Engineer: The target is a DCD domain-containing protein from Planctomycetota, or possibly one domain of it. Its site combines a helical face with neighbouring strands and loops, and the binder is a nanobody.

Target sequence: MTSQTFIFECSSSTYLDCVEKNLFGSNKPWPLEIKTGDYLLLHHYEIGGLLGLWQATSNGGKNLVPKVWGGKFPYQVKVKLVIPKVTDVPKSVLKKLGIDAAIGRFDNCVDEDTAEDLIRSLLGAAS

Starting nanobody: EVQLVESGGGLVQAGGSLRLSCVASGITISDHVMAWYRQPPGNERDWVATIWNTRTSYADSVKGRFTVSRDNAKNTLYLQMNSLEPEDTATYYCWDLNNNIWGQGTLVTVSS

Numbering runs sequentially along each chain, without an antibody scheme. How does the nanobody sit?

Analyst: All structures and outcomes here are a structural model's predictions, plausible but not confirmed by measurement. The nanobody's CDR3 and nearby framework cover the target helix carrying Y15, L16, V19 and E20. Its CDR2 lies against the target loops around S12, I47 and D88. Each candidate is compared with the reference, the best design so far.

Engineer: What does S57→N in CDR2 do?

Analyst: It gives a better predicted binder. Serine hydrogen-bonds to target E46, whereas asparagine bonds to target S12. The longer amide, able to both donate and accept hydrogen bonds, may suit the gap between these polar loop residues. N57 is carried forward.

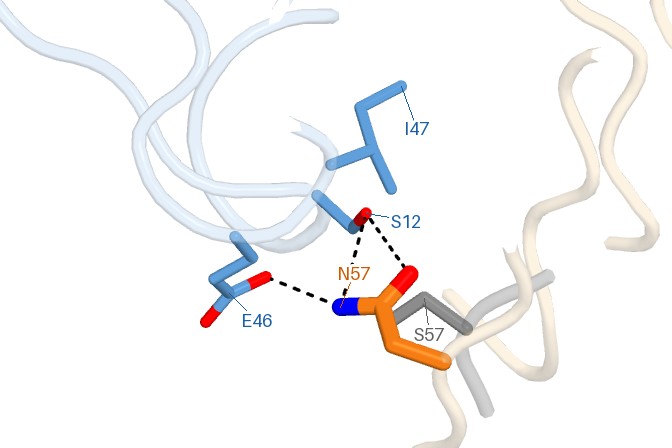
S57→N beside target S12, E46 and I47, with the old side chain gray, the new one orange and target residues blue. These views use one predicted model apiece and draw its polar contacts as dashes; a bond that most other predictions lack is treated as absent in the text.

Engineer: And N57→D at the same position?

Analyst: This candidate scores far below the reference. Asparagine bonds to target S12, but with aspartate the nanobody cannot be placed reliably. The side chains are similar in size, so the likely trouble is a negative charge near target E46, or the loss of the amide donor.

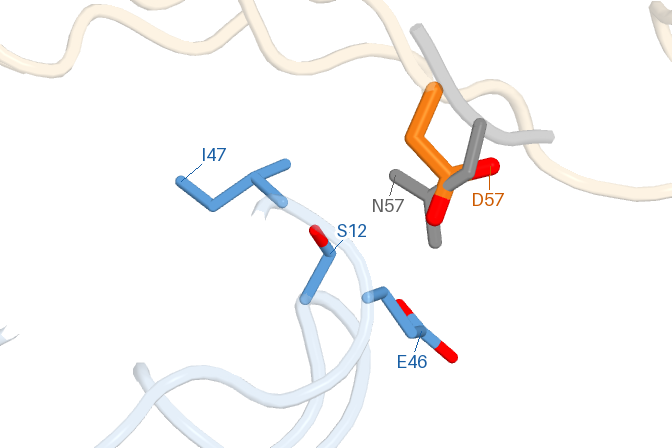
N57→D with target S12, E46 and I47.

Engineer: How does W95→I in CDR3 fare?

Analyst: It is expected to hurt. Tryptophan spreads across Y15, L16 and V19 on the target helix, while the isoleucine version has no dependable bound structure. A short, branched side chain probably cannot cover that hydrophobic patch.

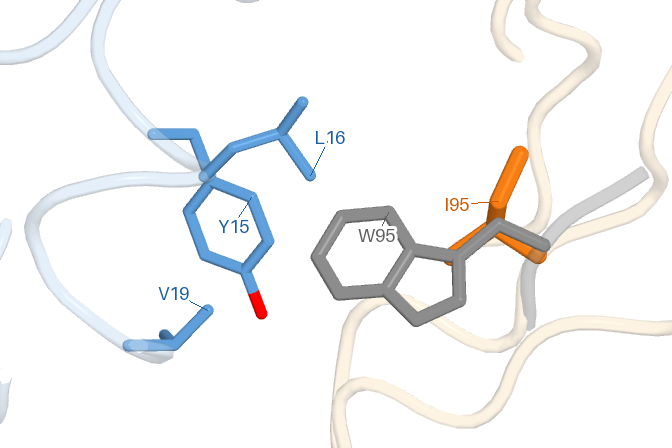
W95→I with target Y15, L16 and V19.

Engineer: What about T50→S in CDR2?

Analyst: The modelled interaction gets weaker. Threonine hydrogen-bonds to target S12. Serine keeps a hydroxyl, but its placement is too uncertain to say whether the bond survives. Threonine's methyl group may help orient the hydroxyl or fill space beside it.

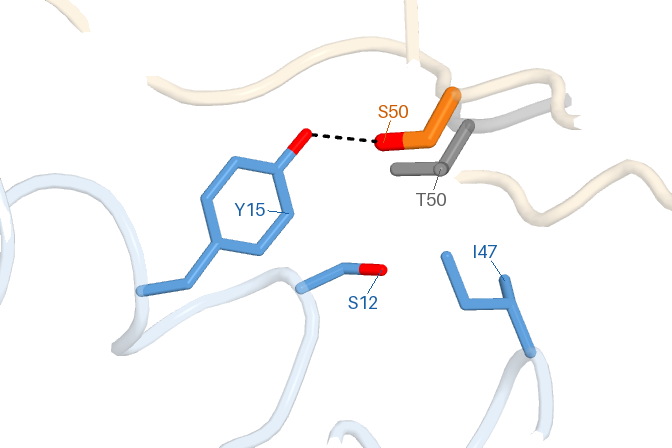
T50→S with target S12, Y15 and I47.

Engineer: In CDR1, what comes of D31→T?

Analyst: It is predicted to stabilize the complex. Aspartate has no lasting contact with the target, whereas threonine rests against target A126 and hydrogen-bonds to the backbone of S127, at the chain's end. Binder R55 also gains packing against target I47. A small, neutral side chain plausibly suits this tail better than an acid, and T31 joins the reference.

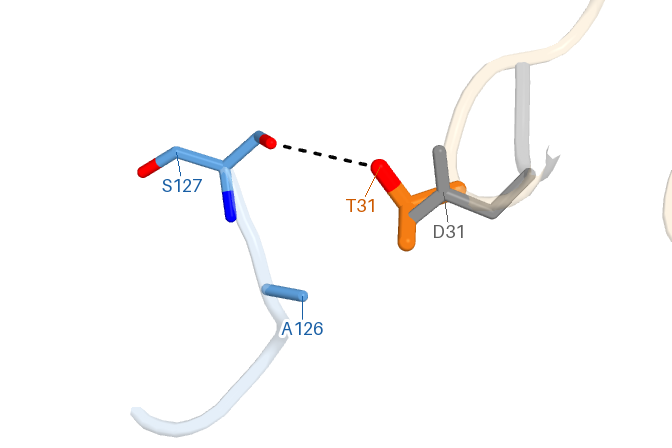
D31→T with target A126 and S127.

Engineer: What happens with R55→K in CDR2?

Analyst: The result is a far poorer predicted binder. Arginine hydrogen-bonds to the target backbone at I47 and G48, lies against I47 and forms a salt bridge with D88. Lysine yields no trustworthy arrangement. Positive charge alone seems insufficient, perhaps because arginine's flat guanidinium group can serve several partners at once.

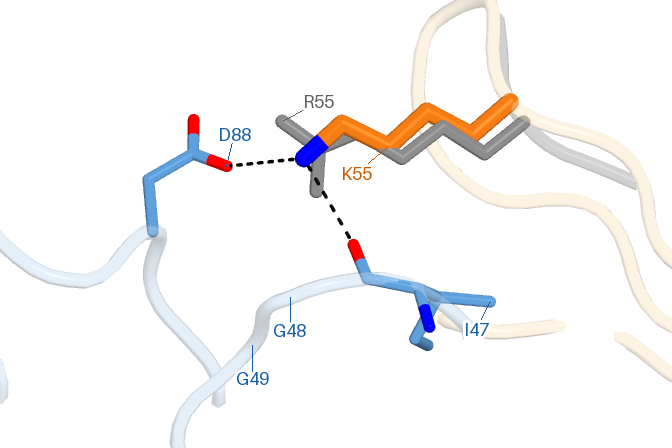
R55→K with target I47, G48, G49 and D88.

Engineer: And R55→H?

Analyst: That is also expected to hurt greatly, and the binding geometry becomes uncertain. Histidine is shorter and mostly uncharged, so it probably cannot link the target backbone to target D88 as arginine does. R55 stays.

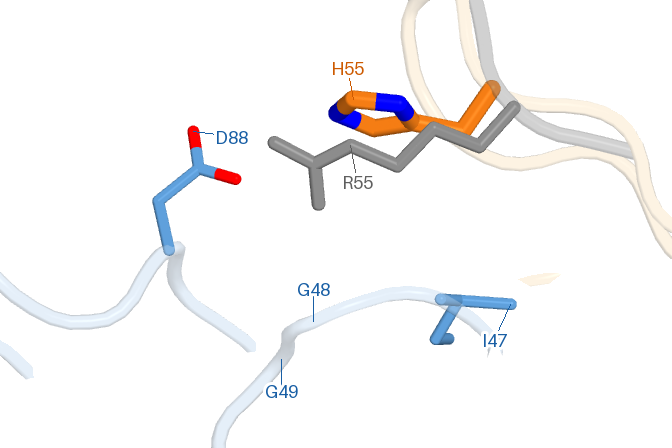
R55→H with target I47, G48, G49 and D88.

Engineer: Still in CDR2, how does W52→H compare?

Analyst: It is predicted to destabilize the complex severely. Tryptophan nestles among target I47, G49, V86, T87 and D88, joining separate stretches of the chain. No clear binding mode emerges with histidine, whose smaller, more polar ring presumably fills that space poorly.

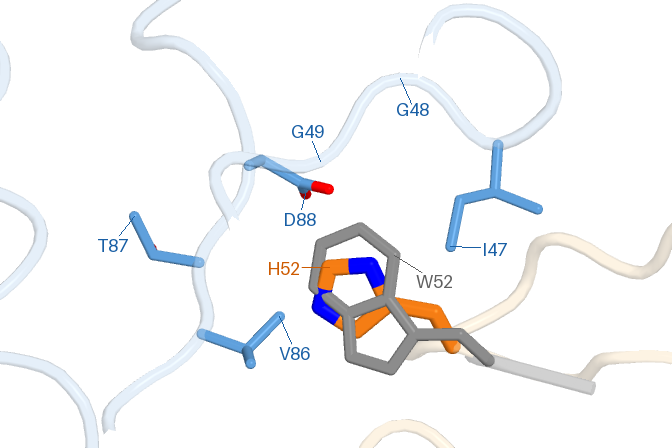
W52→H with target I47, G48, G49, V86, T87 and D88.

Engineer: Back in CDR3, what does W95→F give?

Analyst: A poorer predicted binder. Phenylalanine still meets target Y15 and L16 but no longer reaches V19. Binder N100 and the backbone of binder L97 gain hydrogen bonds to Y15, while binder N57 loses its bonds to target S12 and E46, and R55 its packing on target I47. The smaller ring may shift how the whole nanobody sits.

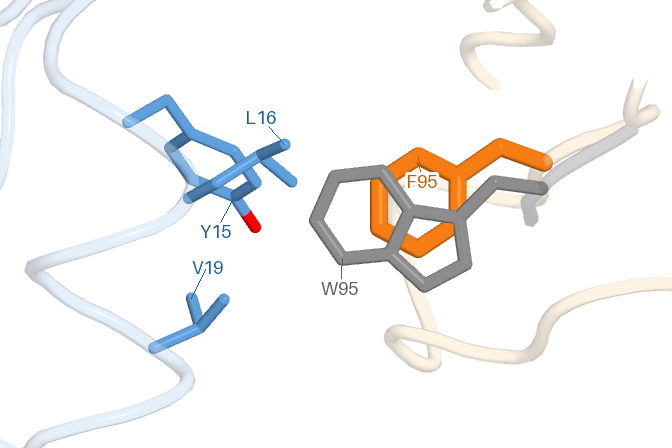
W95→F with target Y15, L16 and V19.

Engineer: What is the outcome for W52→Q?

Analyst: The modelled interaction gets much weaker. Where tryptophan lies between the target's I47 and V86 loops, glutamine gives no structure firm enough to interpret. A flexible polar amide is probably a poor substitute for a broad hydrophobic ring.

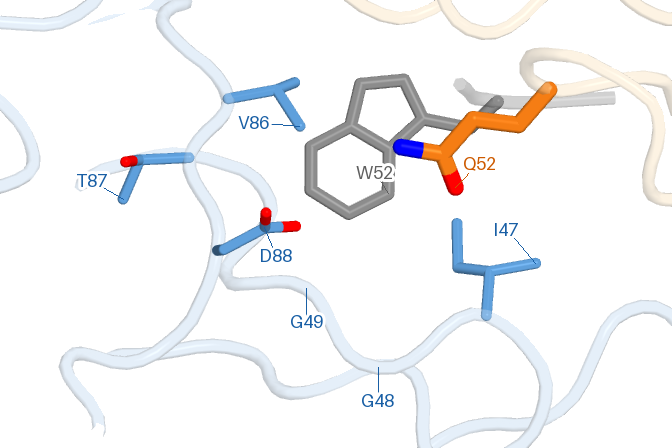
W52→Q with target I47, G48, G49, V86, T87 and D88.

Engineer: How about the replacement L97→S in CDR3?

Analyst: It scores far above the reference. Leucine leans on target Y15 and L51. Serine gives up L51 but stays against Y15 and adds a hydrogen bond to it, while binder N53 gains a bond to target D88. Tyrosine offers polar chemistry as well as a ring, and a small hydroxyl side chain may exploit that while letting CDR2 settle. S97 is kept.

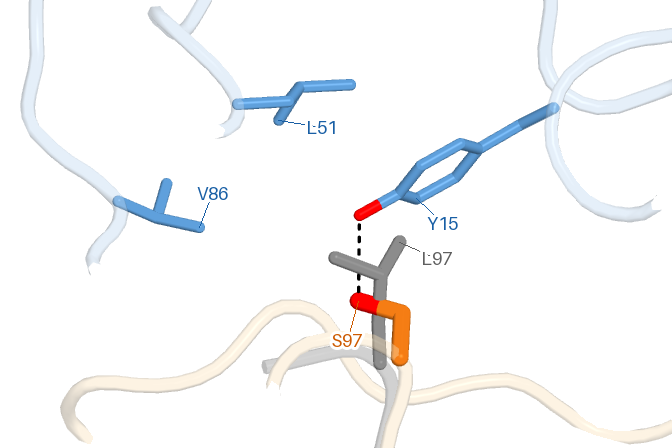
L97→S with target Y15, L51 and V86.

Engineer: On that background, what does the reversal N57→S do?

Analyst: It is expected to hurt. Asparagine here hydrogen-bonds to target S12 and E46 and touches I47, and serine retains only the S12 bond. Binder V33 picks up contact with I47, but binder N53 loses its bond to target D88. This supports the idea that asparagine's reach matters.

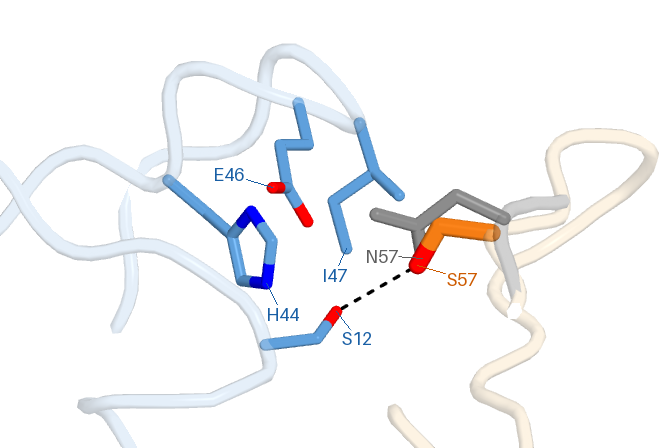
N57→S with target S12, H44, E46 and I47.

Engineer: What follows from S97→I?

Analyst: The candidate is a much poorer predicted binder. Isoleucine still contacts target Y15 but cannot make serine's hydrogen bond. Binder V33 and N98 gain packing on target I47 and V86, respectively, yet binder W47 loses its contact with target S13, N53 its bond to D88, and R55 its packing on I47. With leucine also trailing serine, this position appears to prefer something small and polar.

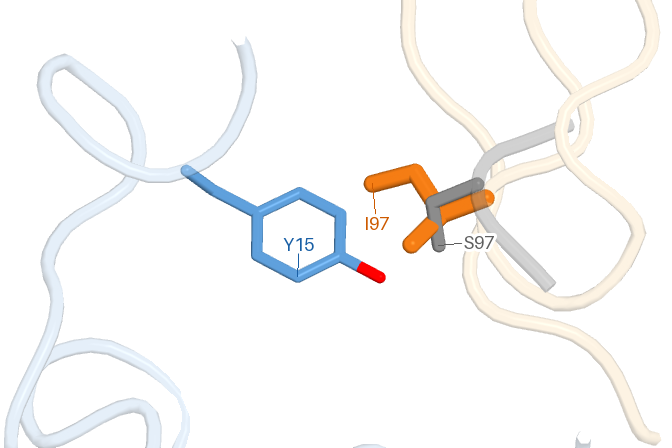
S97→I with target Y15.

Engineer: Where does N57→E land?

Analyst: Far below the reference. Asparagine's hydrogen bonds to target S12 and E46 disappear, and glutamate presses against E46, bringing negative charges together. Binder V33 gains contact with target I47, but repulsion likely dominates, which would also fit the aspartate result.

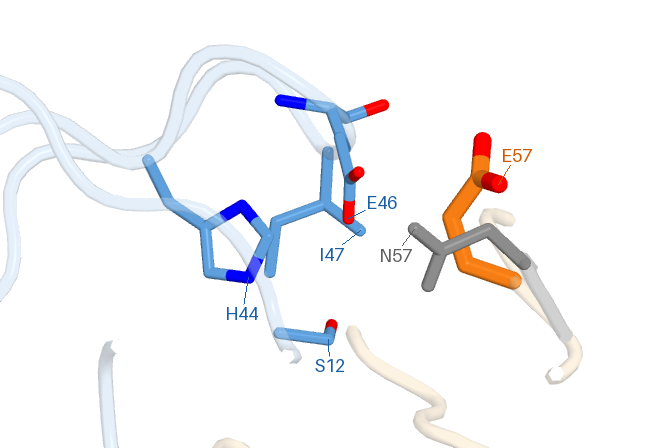
N57→E with target S12, H44, E46 and I47.

Engineer: And T50→D in CDR2?

Analyst: It is predicted to destabilize the complex. Aspartate preserves the hydrogen bond to target S12, so that bond does not explain the difference. Binder V33 gains target I47, while binder W47, N53 and N57 lose contacts with target S13, D88 and I47, respectively. Taken with the serine result, this suggests that threonine's shape helps seat its neighbours.

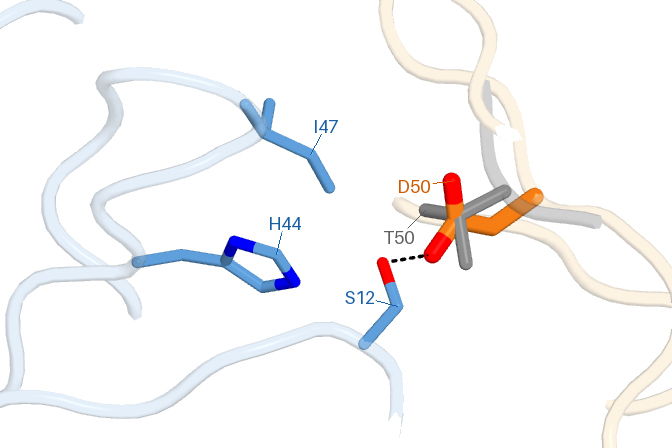
T50→D with target S12, H44 and I47.

Engineer: What does W52→T do?

Analyst: It is expected to hurt badly. In the current reference, tryptophan contacts target I47, V86, T87 and D88 and also hydrogen-bonds to D88. The threonine complex cannot be modelled with confidence, and so short a side chain probably fails to span those loops.

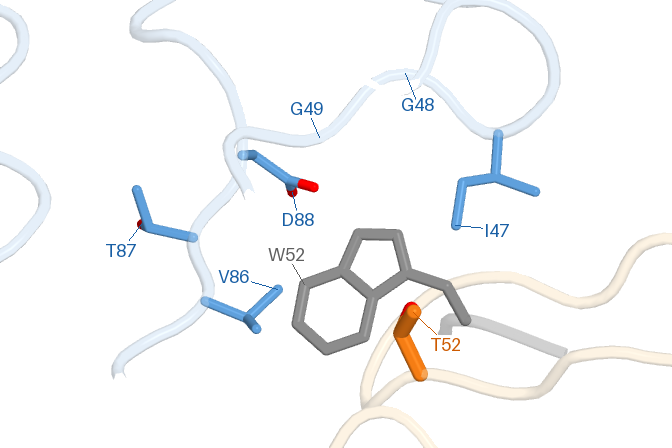
W52→T with target I47, G48, G49, V86, T87 and D88.

Engineer: How does W95→I behave now that T31 and S97 are present?

Analyst: The modelled interaction gets far weaker. Tryptophan covers target Y15, L16 and V19, whereas isoleucine makes no consistent contact. Binder S97 also loses its hydrogen bond to Y15, suggesting that the large ring supports that pairing. A new salt bridge from binder R45 to target E20 does not compensate.

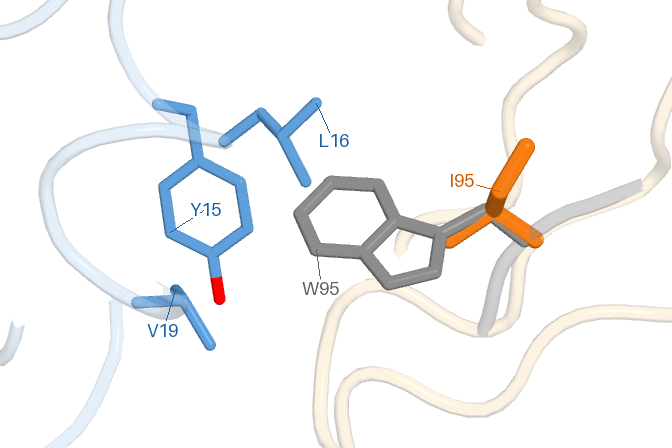
W95→I with target Y15, L16 and V19.

Engineer: What about N100→G in CDR3?

Analyst: It makes a far poorer predicted binder. Asparagine rests on target V19, which glycine only grazes. Binder V33 and W102 gain packing on target I47 and E20, but binder N53 loses its bond to target D88, and N57 its contact with I47. Removing the side chain probably uncovers part of the helix and may loosen CDR3.

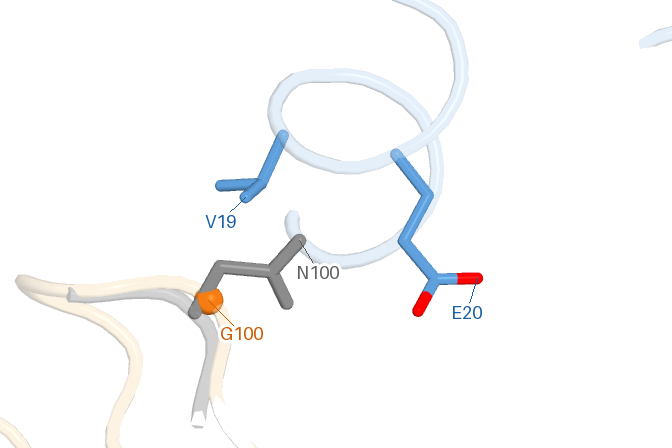
N100→G with target V19 and E20.

Engineer: And W52→F?

Analyst: It scores about level with the reference. Phenylalanine keeps target V86 and T87 and trades I47 and D88, including the hydrogen bond, for G48 and G49. Binder N98 also gains contact with V86. Set beside histidine, glutamine and threonine, this suggests that a large hydrophobic ring matters more than tryptophan's hydrogen bond. The reference retains W52.

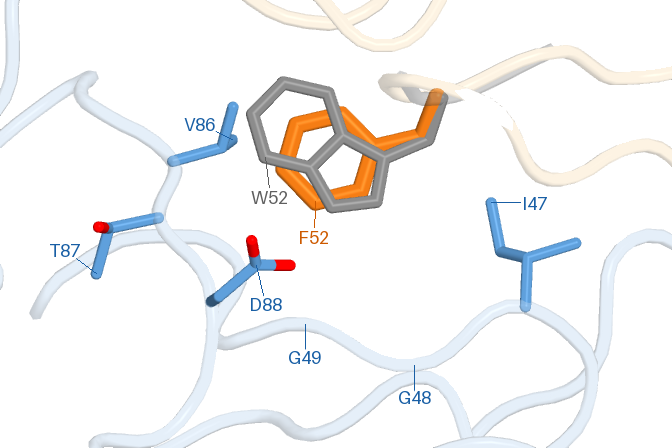
W52→F with target I47, G48, G49, V86, T87 and D88.

Engineer: Which design comes out best overall?

Analyst: The one carrying D31→T, S57→N and L97→S. It is a far better predicted binder than the starting nanobody, and its interface is modelled with confidence.

Final sequence: EVQLVESGGGLVQAGGSLRLSCVASGITISTHVMAWYRQPPGNERDWVATIWNTRTNYADSVKGRFTVSRDNAKNTLYLQMNSLEPEDTATYYCWDSNNNIWGQGTLVTVSS

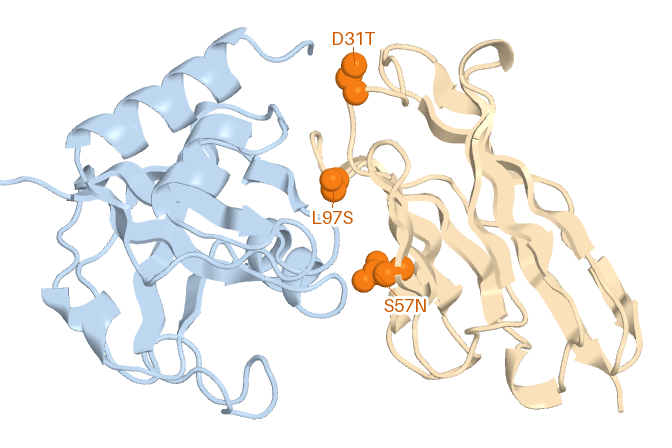
The whole final complex, with the target pale blue, the binder pale orange and the side chains that differ from the start as orange spheres.

Engineer: What does this target want from a binder?

Analyst: The predictions favor large aromatic side chains surrounded by well-fitted polar ones. On the target helix, they favor binder W95 across Y15, L16 and V19, with a small hydrogen-bonding serine at 97 beside Y15 and N100 against V19. Framework Y37 and W102 also touch that helix, though no replacement tests them.

At the target loops, they favor tryptophan or phenylalanine at binder position 52, and arginine at 55 to join the target's I47 backbone to D88. Neutral polar binder residues complete the interface: T50 at target S12, N57 between target S12 and E46, and T31 at the target's tail.

They argue against acids at binder position 57, smaller polar residues at 52, lysine or histidine at 55, serine or aspartate at 50, bulky aliphatic residues at 97, and shrinking the side chains that cover the helix at 95 and 100.